User: My target is a GUN4-like domain-containing protein from Chlorophyta. Its site spans loops and helices, mixing aromatic and polar side chains.

The target: MESEAGMDYSTLKGLLAGGEFQAADDETRDLLIRLAGPEAVKRKWVYFTEVKFIPAADLQTMDALWRAASGGKFGYSVQKELWVQNRRYWEKFFKAIDWVQGEHNIYRKWPAGFTYSLKAAKGHLPLTNALRGTQLFKAIMEHPAFEKSKADARPDWLK

The starting 64-residue minibinder: MKFYALVIKFPSGSVRLEFFAGDSPEEAEKFAKESGYPYKIYEFDTPEAAMAKQDELWEKYYPN

This is the structural model for those sequences.
């Protein structure tokens, strides 16, 4: 497991290997906060402007662990692919990954309203605190760590 | 930087809750106006205050 930031991913790996997806989601959230630096740790929240300073290797490691434990069902790269496939429309994307319900796309109540198993929709996990705004999630999806996914194969001149 | 808790109210009585950060409420207002439904935006100086308000609204509208 590669880490530029010197993080230990063995806890996340063990939780995912044991099928403990809720605890793995909590660990992923904690790792993101720690990767964002001491101010994010103090706030217990990542500003979207801090995401670009998170090393690509670390995000790719977390993503690879989620993909490996889920047969390719979960992970940031899976979410990026679905977001792009839904033309980056948040409402369509959130419906596709089952983060919203009902006629007006109301967010599921965190944490109990989400599904922490392989029965969940493709791209359902990790949650990445979507209830704390799409700005953070967009910053993760647009991170250089995920630029070469199938979902993001468009030439730069089509931006 | 400021922090915003957004509530959009639908005729059914359900609400959409969102969170924004920025130097102004413009992004939150754009999001809310695109819905075409009544809304309210709460402004805070810290993310903790905005998150606490959002948690309060969640409990108010979805207590179960």
């Amino acid at each position: 497991m590669e880490s530029e930031a010197g993080m230990d991913y063995s806890t996340l790996k063990g939780l995912l290997a044991g099928g403990e997806f809720q605890a793995a989601d909590d660990e992923t959230r904690d790792l993101l906060i720690r990767l964002a630096g001491p101010e994010a740790v103090k706030r217990k929240w990542v500003y979207f402007t801090e995401v670009k300073f998170i090393p690509a290797a670390d995000l790719q490691t977390m993503d690879a662990l989620w993909r490996a434990a889920s047969g390719g069902k979960f992970g940031y790269s899976v979410q990026k692919e679905l977001w792009v496939q839904n033309r980056r429309y948040w409402e369509k994307f959130f419906k596709a990954i089952d983060w919203v319900q009902g006629e007006h796309n109301i967010y599921r109540k965190w944490p109990a309203g989400f599904t922490y198993s392989l029965k969940a929709a493709k791209g359902h996990l990790p949650l990445t605190n979507a209830l704390r705004g799409t700005q953070l999630f967009k910053a993760i999806m647009e991170h250089p760590a995920f630029e070469k996914s199938k979902a993001d194969a468009r030439p730069d001149w089509l931006k | 930087m400021k922090f915003y808790a957004l509530v959009i109210k639908f005729p059914s009585g359900s609400v959409r809750l969102e969170f924004f950060a920025g130097d102004s409420p413009e992004e939150a207002e754009k999001f809310a106006k695109e819905s075409g439904y009544p809304y309210k935006i709460y402004e805070f100086d810290t993310p903790e205050a905005a998150m606490a308000k959002q948690d309060e609204l969640w409990e108010k509208y979805y207590p179960n």

Expert: All structures and binding outcomes here are computed, and none has been measured. The binder meets the site mainly through its second strand and second helix. Mutated residues are always the binder's, and the partners they touch are the target's. A mutant replaces the running best only if it is predicted to bind better.

User: S14 rests on target I106, and W58 on Y107, R108, K109 and L131. With S14→D and W58→F, would you predict a stronger or weaker binder?

Expert: Weaker. No reliable pose emerges. A charge beside nonpolar I106 may be costly, but neither mutation is isolated.

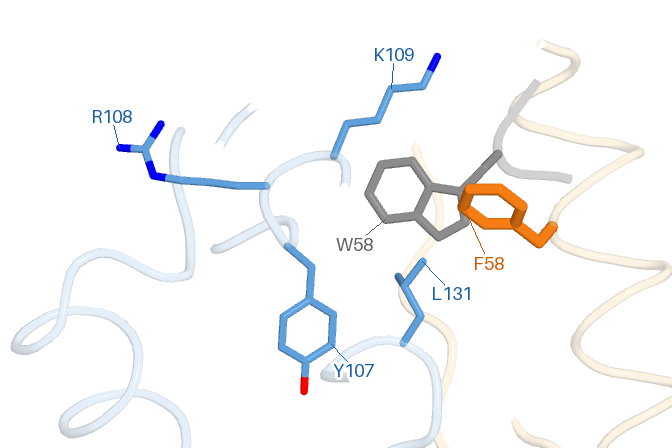
W58→F near Y107, R108, K109 and L131, with the old side chain gray, the new orange and target residues blue. Each close-up shows one of several predicted models, with close polar atoms joined by dashes; the text counts only contacts that most of the models share.

User: F3 touches W45 and Y47, F10 touches H104 and I106, and F31 grazes E91. After F3→M, F10→H and F31→L, how well is it expected to bind?

Expert: Probably less well than the start. Its placement is uncertain. Removing three phenylalanines could disturb both interface and fold.

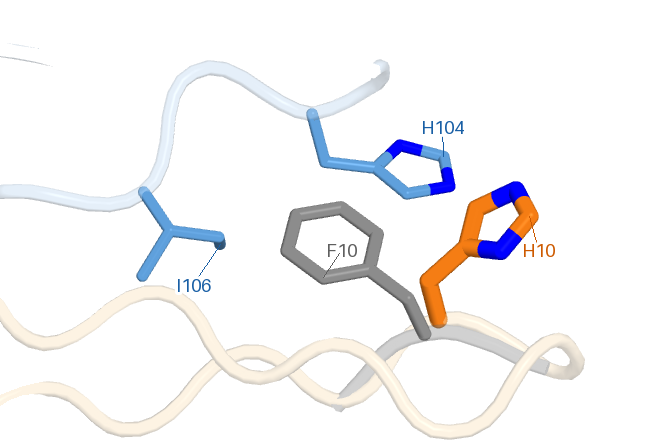
F10→H near target H104 and I106, with the mutant laid onto the earlier pose.

User: Strand residue F19 meets W45 and R132. On the second helix, A50 has no steady partner, while W58 covers Y107 through K109 and L131. Does the F19→L, A50→H, W58→F mutant retain less predicted affinity?

Expert: No, it holds more and becomes the running best. The pose shifts: L19 meets W45, Y47 and F48, H50 hydrogen-bonds to Y47, and F58 lies against L131 and R132. Binder E18 gains hydrogen bonds to T134, while binder M1, F3 and F10 lose contacts. Smaller side chains may let the binder reseat, though no single mutation can be credited.

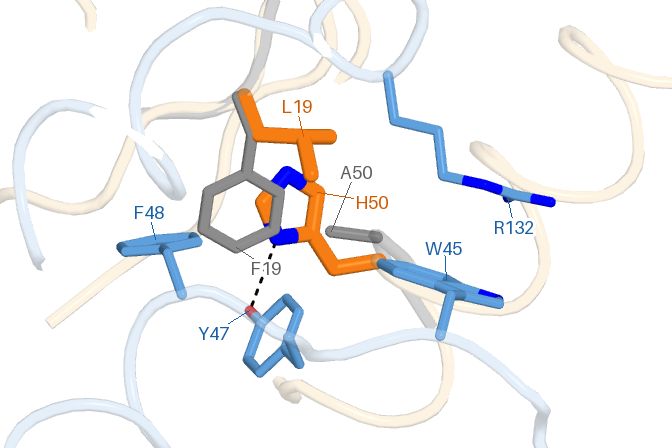
F19→L and A50→H near target W45, Y47, F48 and R132, with the old binder laid onto the new pose.

User: L17 shares a backbone hydrogen bond with G133, and M51 lies against R43, W45 and Y47. Would L17→V with M51→F make a stronger or weaker binder?

Expert: Much weaker, by prediction, with no dependable pose. A rigid ring may fit poorly where methionine could bend, and valine may contribute too.

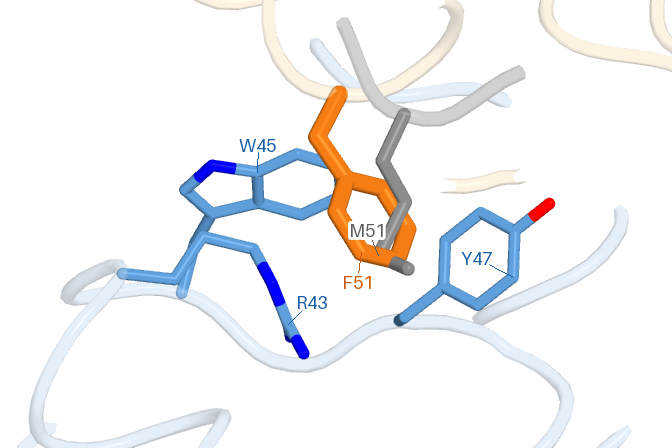
M51→F near target R43, W45 and Y47.

User: P47 and H50 both touch target Y47, H50 with a hydrogen bond. After P47→E and H50→M, how does modelled binding look?

Expert: Probably far worse than before. The binder finds no settled position. Methionine cannot reproduce histidine's hydrogen bond, and losing proline may alter the helix's start.

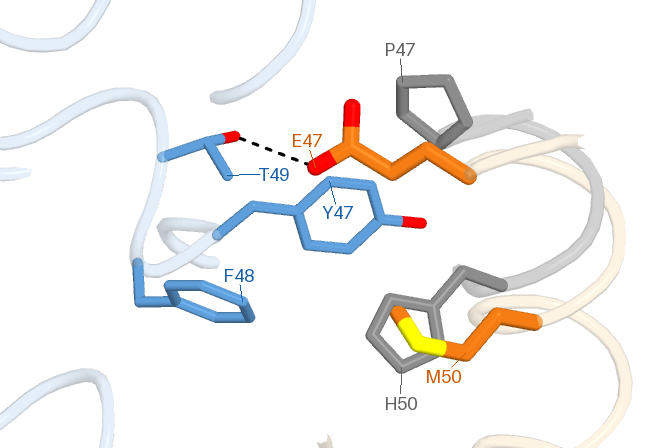
P47→E and H50→M near target Y47, F48 and T49.

User: F10 now grazes H104, L19 meets W45, Y47 and F48, and A21 touches F48. Does the F10→H, L19→F, A21→S mutant retain less predicted affinity than the running best?

Expert: Yes, it retains less. H10 reaches H104 and I106, but F19 trades the three aromatics for R132, and S21 only brushes F48. Poorer coverage of that aromatic patch likely outweighs the gain.

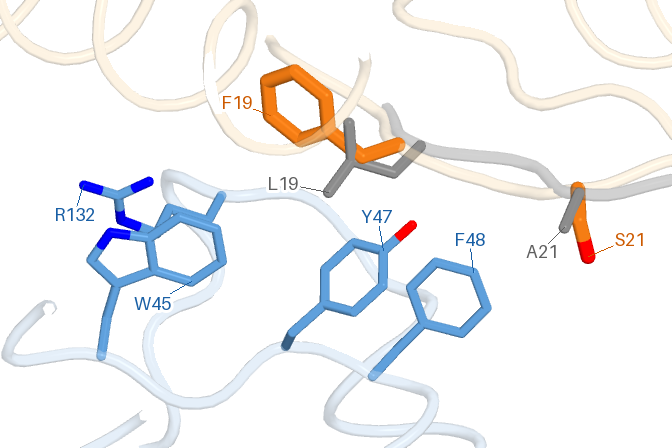
L19→F and A21→S near target W45, Y47, F48 and R132.

User: F20 skims F48 and Q135, and F58 covers L131 and R132. Would you expect F20→Y with F58→Q to bind more strongly or more weakly?

Expert: Much more weakly, and no pose is trustworthy. Polar glutamine is probably a poor cover for L131, though tyrosine's hydroxyl could also interfere.

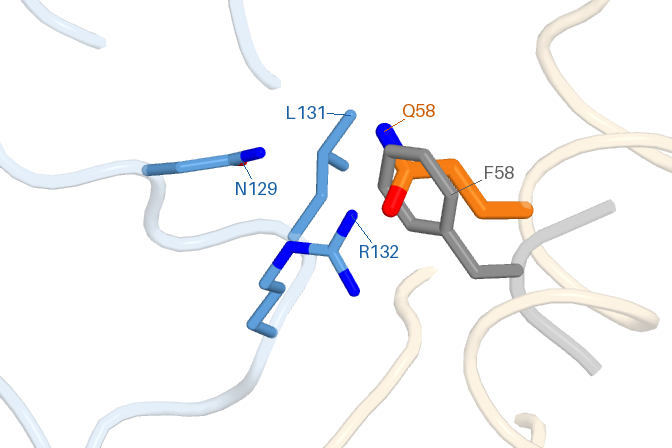
F58→Q near target N129, L131 and R132.

User: M51 contacts R43, W45 and Y47, and loop residue Y62 contacts L131. After M51→I and Y62→F, how well is it predicted to bind?

Expert: Probably better than before, so both mutations carry forward. Each keeps the same partners, so the contacts don't explain the gain. Isoleucine's lower flexibility or phenylalanine's greater hydrophobicity might help.

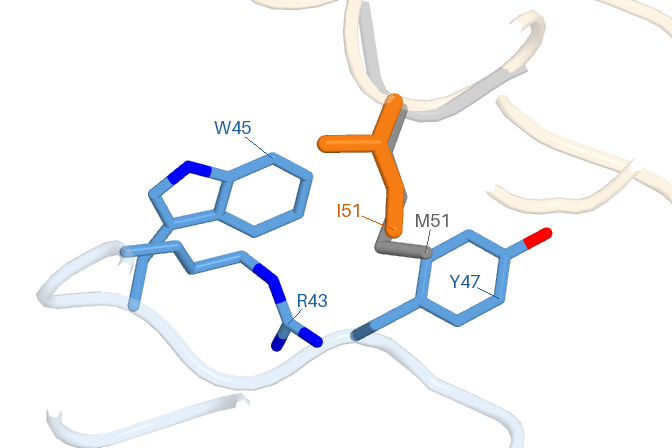
M51→I near target R43, W45 and Y47.

User: L19 sits in the aromatic patch, F20 touches Q135, and Q54 meets W45 and R132, hydrogen-bonding to the latter's backbone. Does the L19→Y, F20→N, Q54→D mutant retain less computed affinity?

Expert: Yes, far less, with no clear placement. Tyrosine may suit the patch poorly, asparagine may destabilize the strand, and aspartate may be too short to replace glutamine.

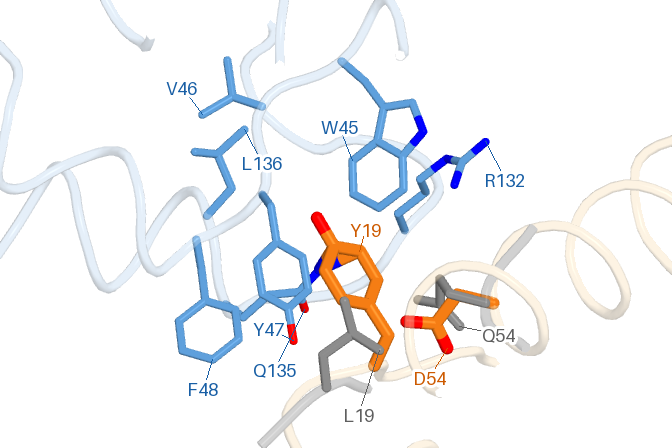
L19→Y and Q54→D near target W45, Y47, F48 and R132.

User: I51 touches R43, W45 and Y47. D55 leans on W45, hydrogen-bonds to it and forms a salt bridge with R132. Would I51→H with D55→S be stronger or weaker?

Expert: Weaker, as modelled. H51 keeps the same neighbours and S55 still hydrogen-bonds to W45, but the salt bridge is gone. That loss is a plausible cause, alongside greater polarity at 51.

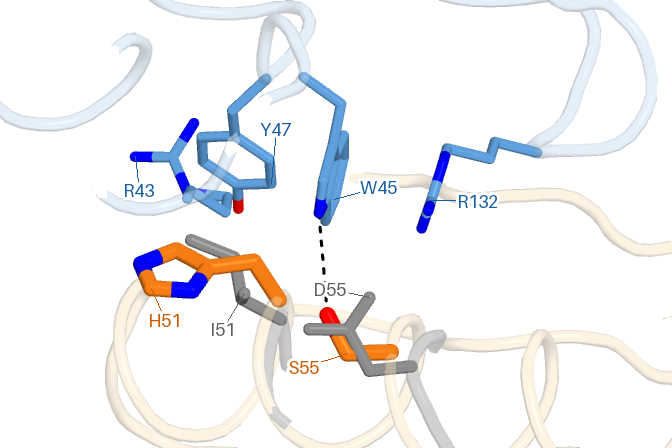
I51→H and D55→S near target R43, W45, Y47 and R132.

User: R16 hydrogen-bonds to N105's backbone and lies on Y107, L17 pairs with G133, and I51 meets R43, W45 and Y47. After R16→K, L17→V and I51→Y, what binding is expected?

Expert: Probably much poorer than before. K16 keeps Y107, Y51 keeps its partners and binder F31 gains T134, but the hydrogen bonds to N105 and G133 disappear. That suggests a loosened strand.

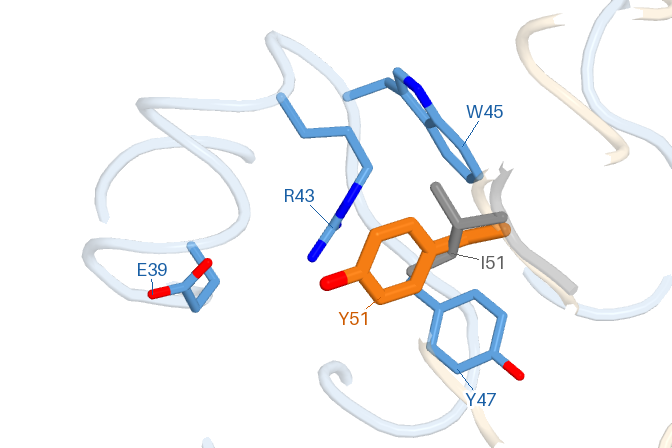
I51→Y near target E39, R43, W45 and Y47.

User: F3 grazes Y47, L19 meets all three patch aromatics, and E27 skims Q135 and K138. Does the F3→E, L19→A, E27→P mutant retain less predicted affinity?

Expert: Yes, far less. E3 hydrogen-bonds to Y47, but A19 reaches only F48 and P27 has no steady partner. Binder H50 loses its packing against Y47, and binder Q54 loses R132. Alanine probably underfills the patch, and proline may strain the first helix.

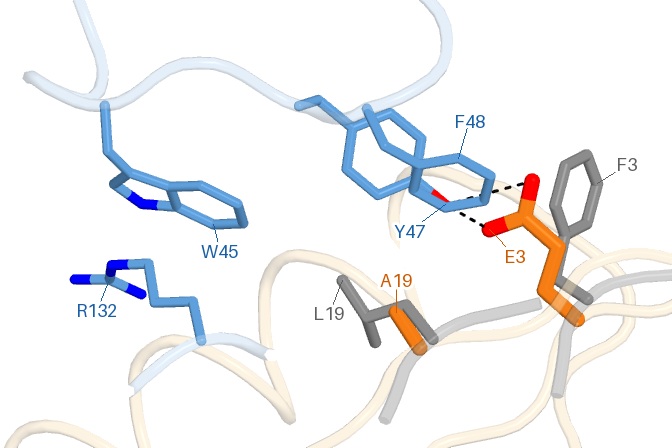
L19→A and F3→E near target W45, Y47, F48 and R132.

User: E18 touches G133 and hydrogen-bonds to T134's backbone and side chain, while H50 bonds to Y47. Would E18→L with H50→W strengthen or weaken predicted binding?

Expert: Weaken it greatly, leaving the pose unresolved. Leucine's side chain cannot hydrogen-bond, and tryptophan may crowd Y47. Either could be responsible.

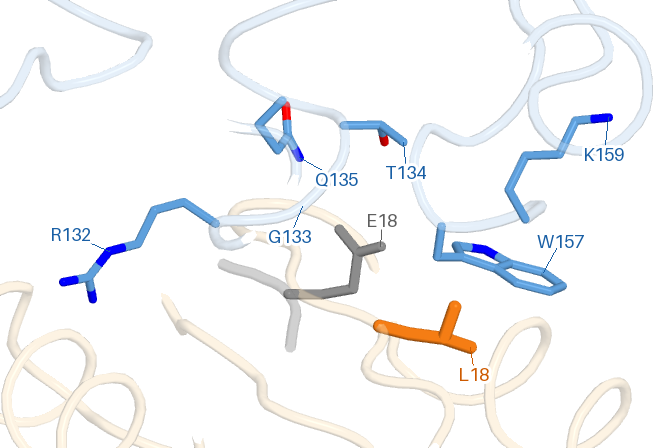
E18→L near target R132, G133, T134 and Q135.

User: E18 holds T134, and F58 covers L131 and R132. After E18→L with F58→N, how well is it expected to bind?

Expert: Probably far less well, again without a reliable pose. Suspicion falls on the shared E18→L, but asparagine also removes a hydrophobic ring, so the cause isn't isolated.

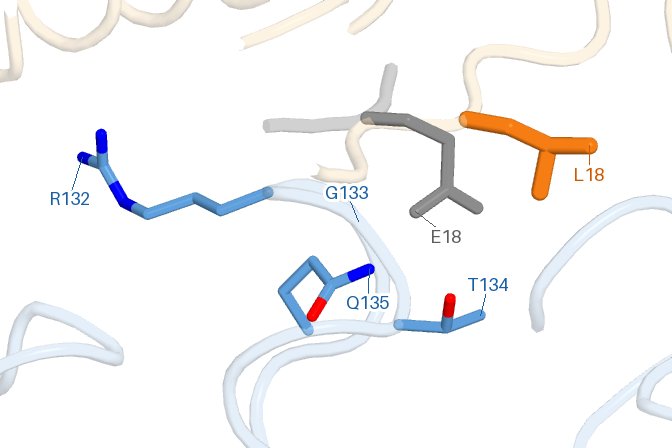
E18→L beside target R132 through Q135.

User: E34, on the first helix, has no steady partner. Q54 meets W45 and R132, bonding to the latter's backbone. Does the E34→K, Q54→H mutant retain less predicted affinity?

Expert: No, it holds far more and becomes the running best. H54 lies against W45 and R132, now hydrogen-bonding to the arginine's side chain, while K34 just brushes Y89. Histidine's flat, polar ring may suit both neighbours, though the charge reversal at 34 could also matter.

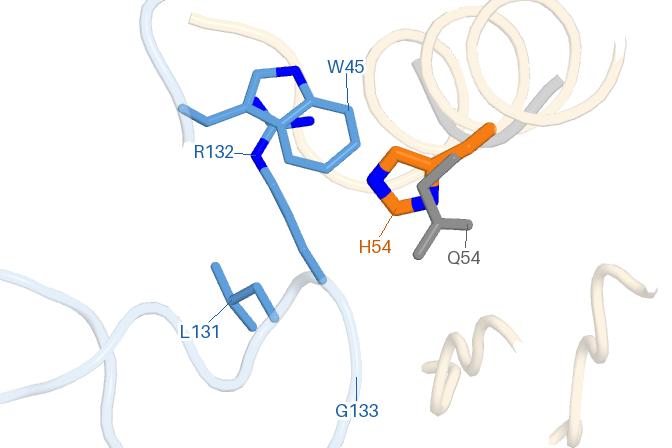
Q54→H near target W45, L131, R132 and G133.

User: S14 touches I106, and A21 touches F48. With S14→D and A21→Q, would you predict a stronger or weaker binder?

Expert: Much weaker. Both keep their partners, and binder L19 gains a backbone hydrogen bond to R132 while binder H50 reaches F48. However, binder P11, E18 and L19 lose packing against H104, T134 and Y47, respectively. The added charge or bulk may nudge the strand out of place.

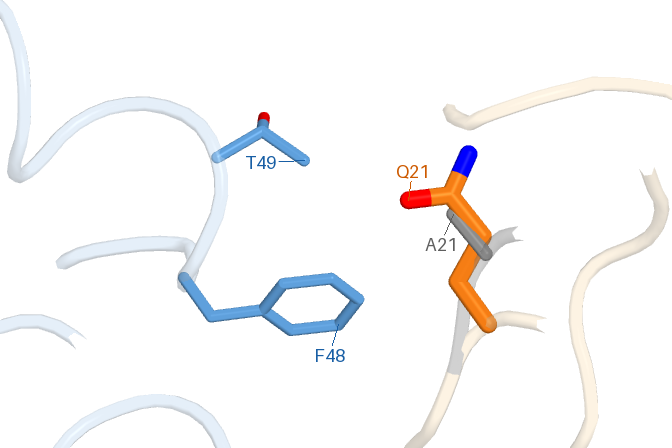
A21→Q near target F48 and T49.

User: Which design is best overall?

Expert: The one carrying F19→L, E34→K, A50→H, M51→I, Q54→H, W58→F and Y62→F. It is predicted to bind far better than the start, with a confidently modelled interface.

Its sequence: MKFYALVIKFPSGSVRLELFAGDSPEEAEKFAKKSGYPYKIYEFDTPEAHIAKHDELFEKYFPN

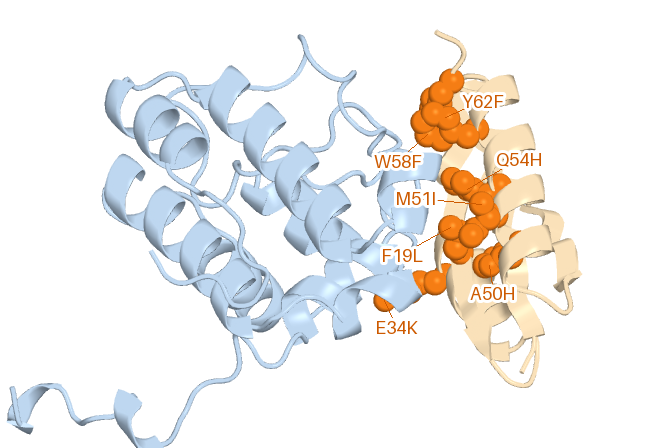
The final complex, with the target pale blue, the binder pale orange and side chains that differ from the start as orange spheres.

User: What does this target want from a binder?

Expert: The predictions favor a strand held by hydrogen bonds: binder R16 to target N105, L17's backbone to G133, and E18 to T134. Around target W45, Y47 and F48, they favor medium aliphatic side chains at 19 and 51, a small one at 21, and histidine at 50. Target W45 and R132 suit histidine at 54 and aspartate at 55, while L131 suits phenylalanines at 58 and 62.

Because mutations came in groups, these preferences are inferences. The predictions argue against aromatic rings at 19 or 51, alanine at 19, leucine at 18, valine at 17, aspartate at 14, polar amides at 21 or 58, and giving up the salt bridge to target R132.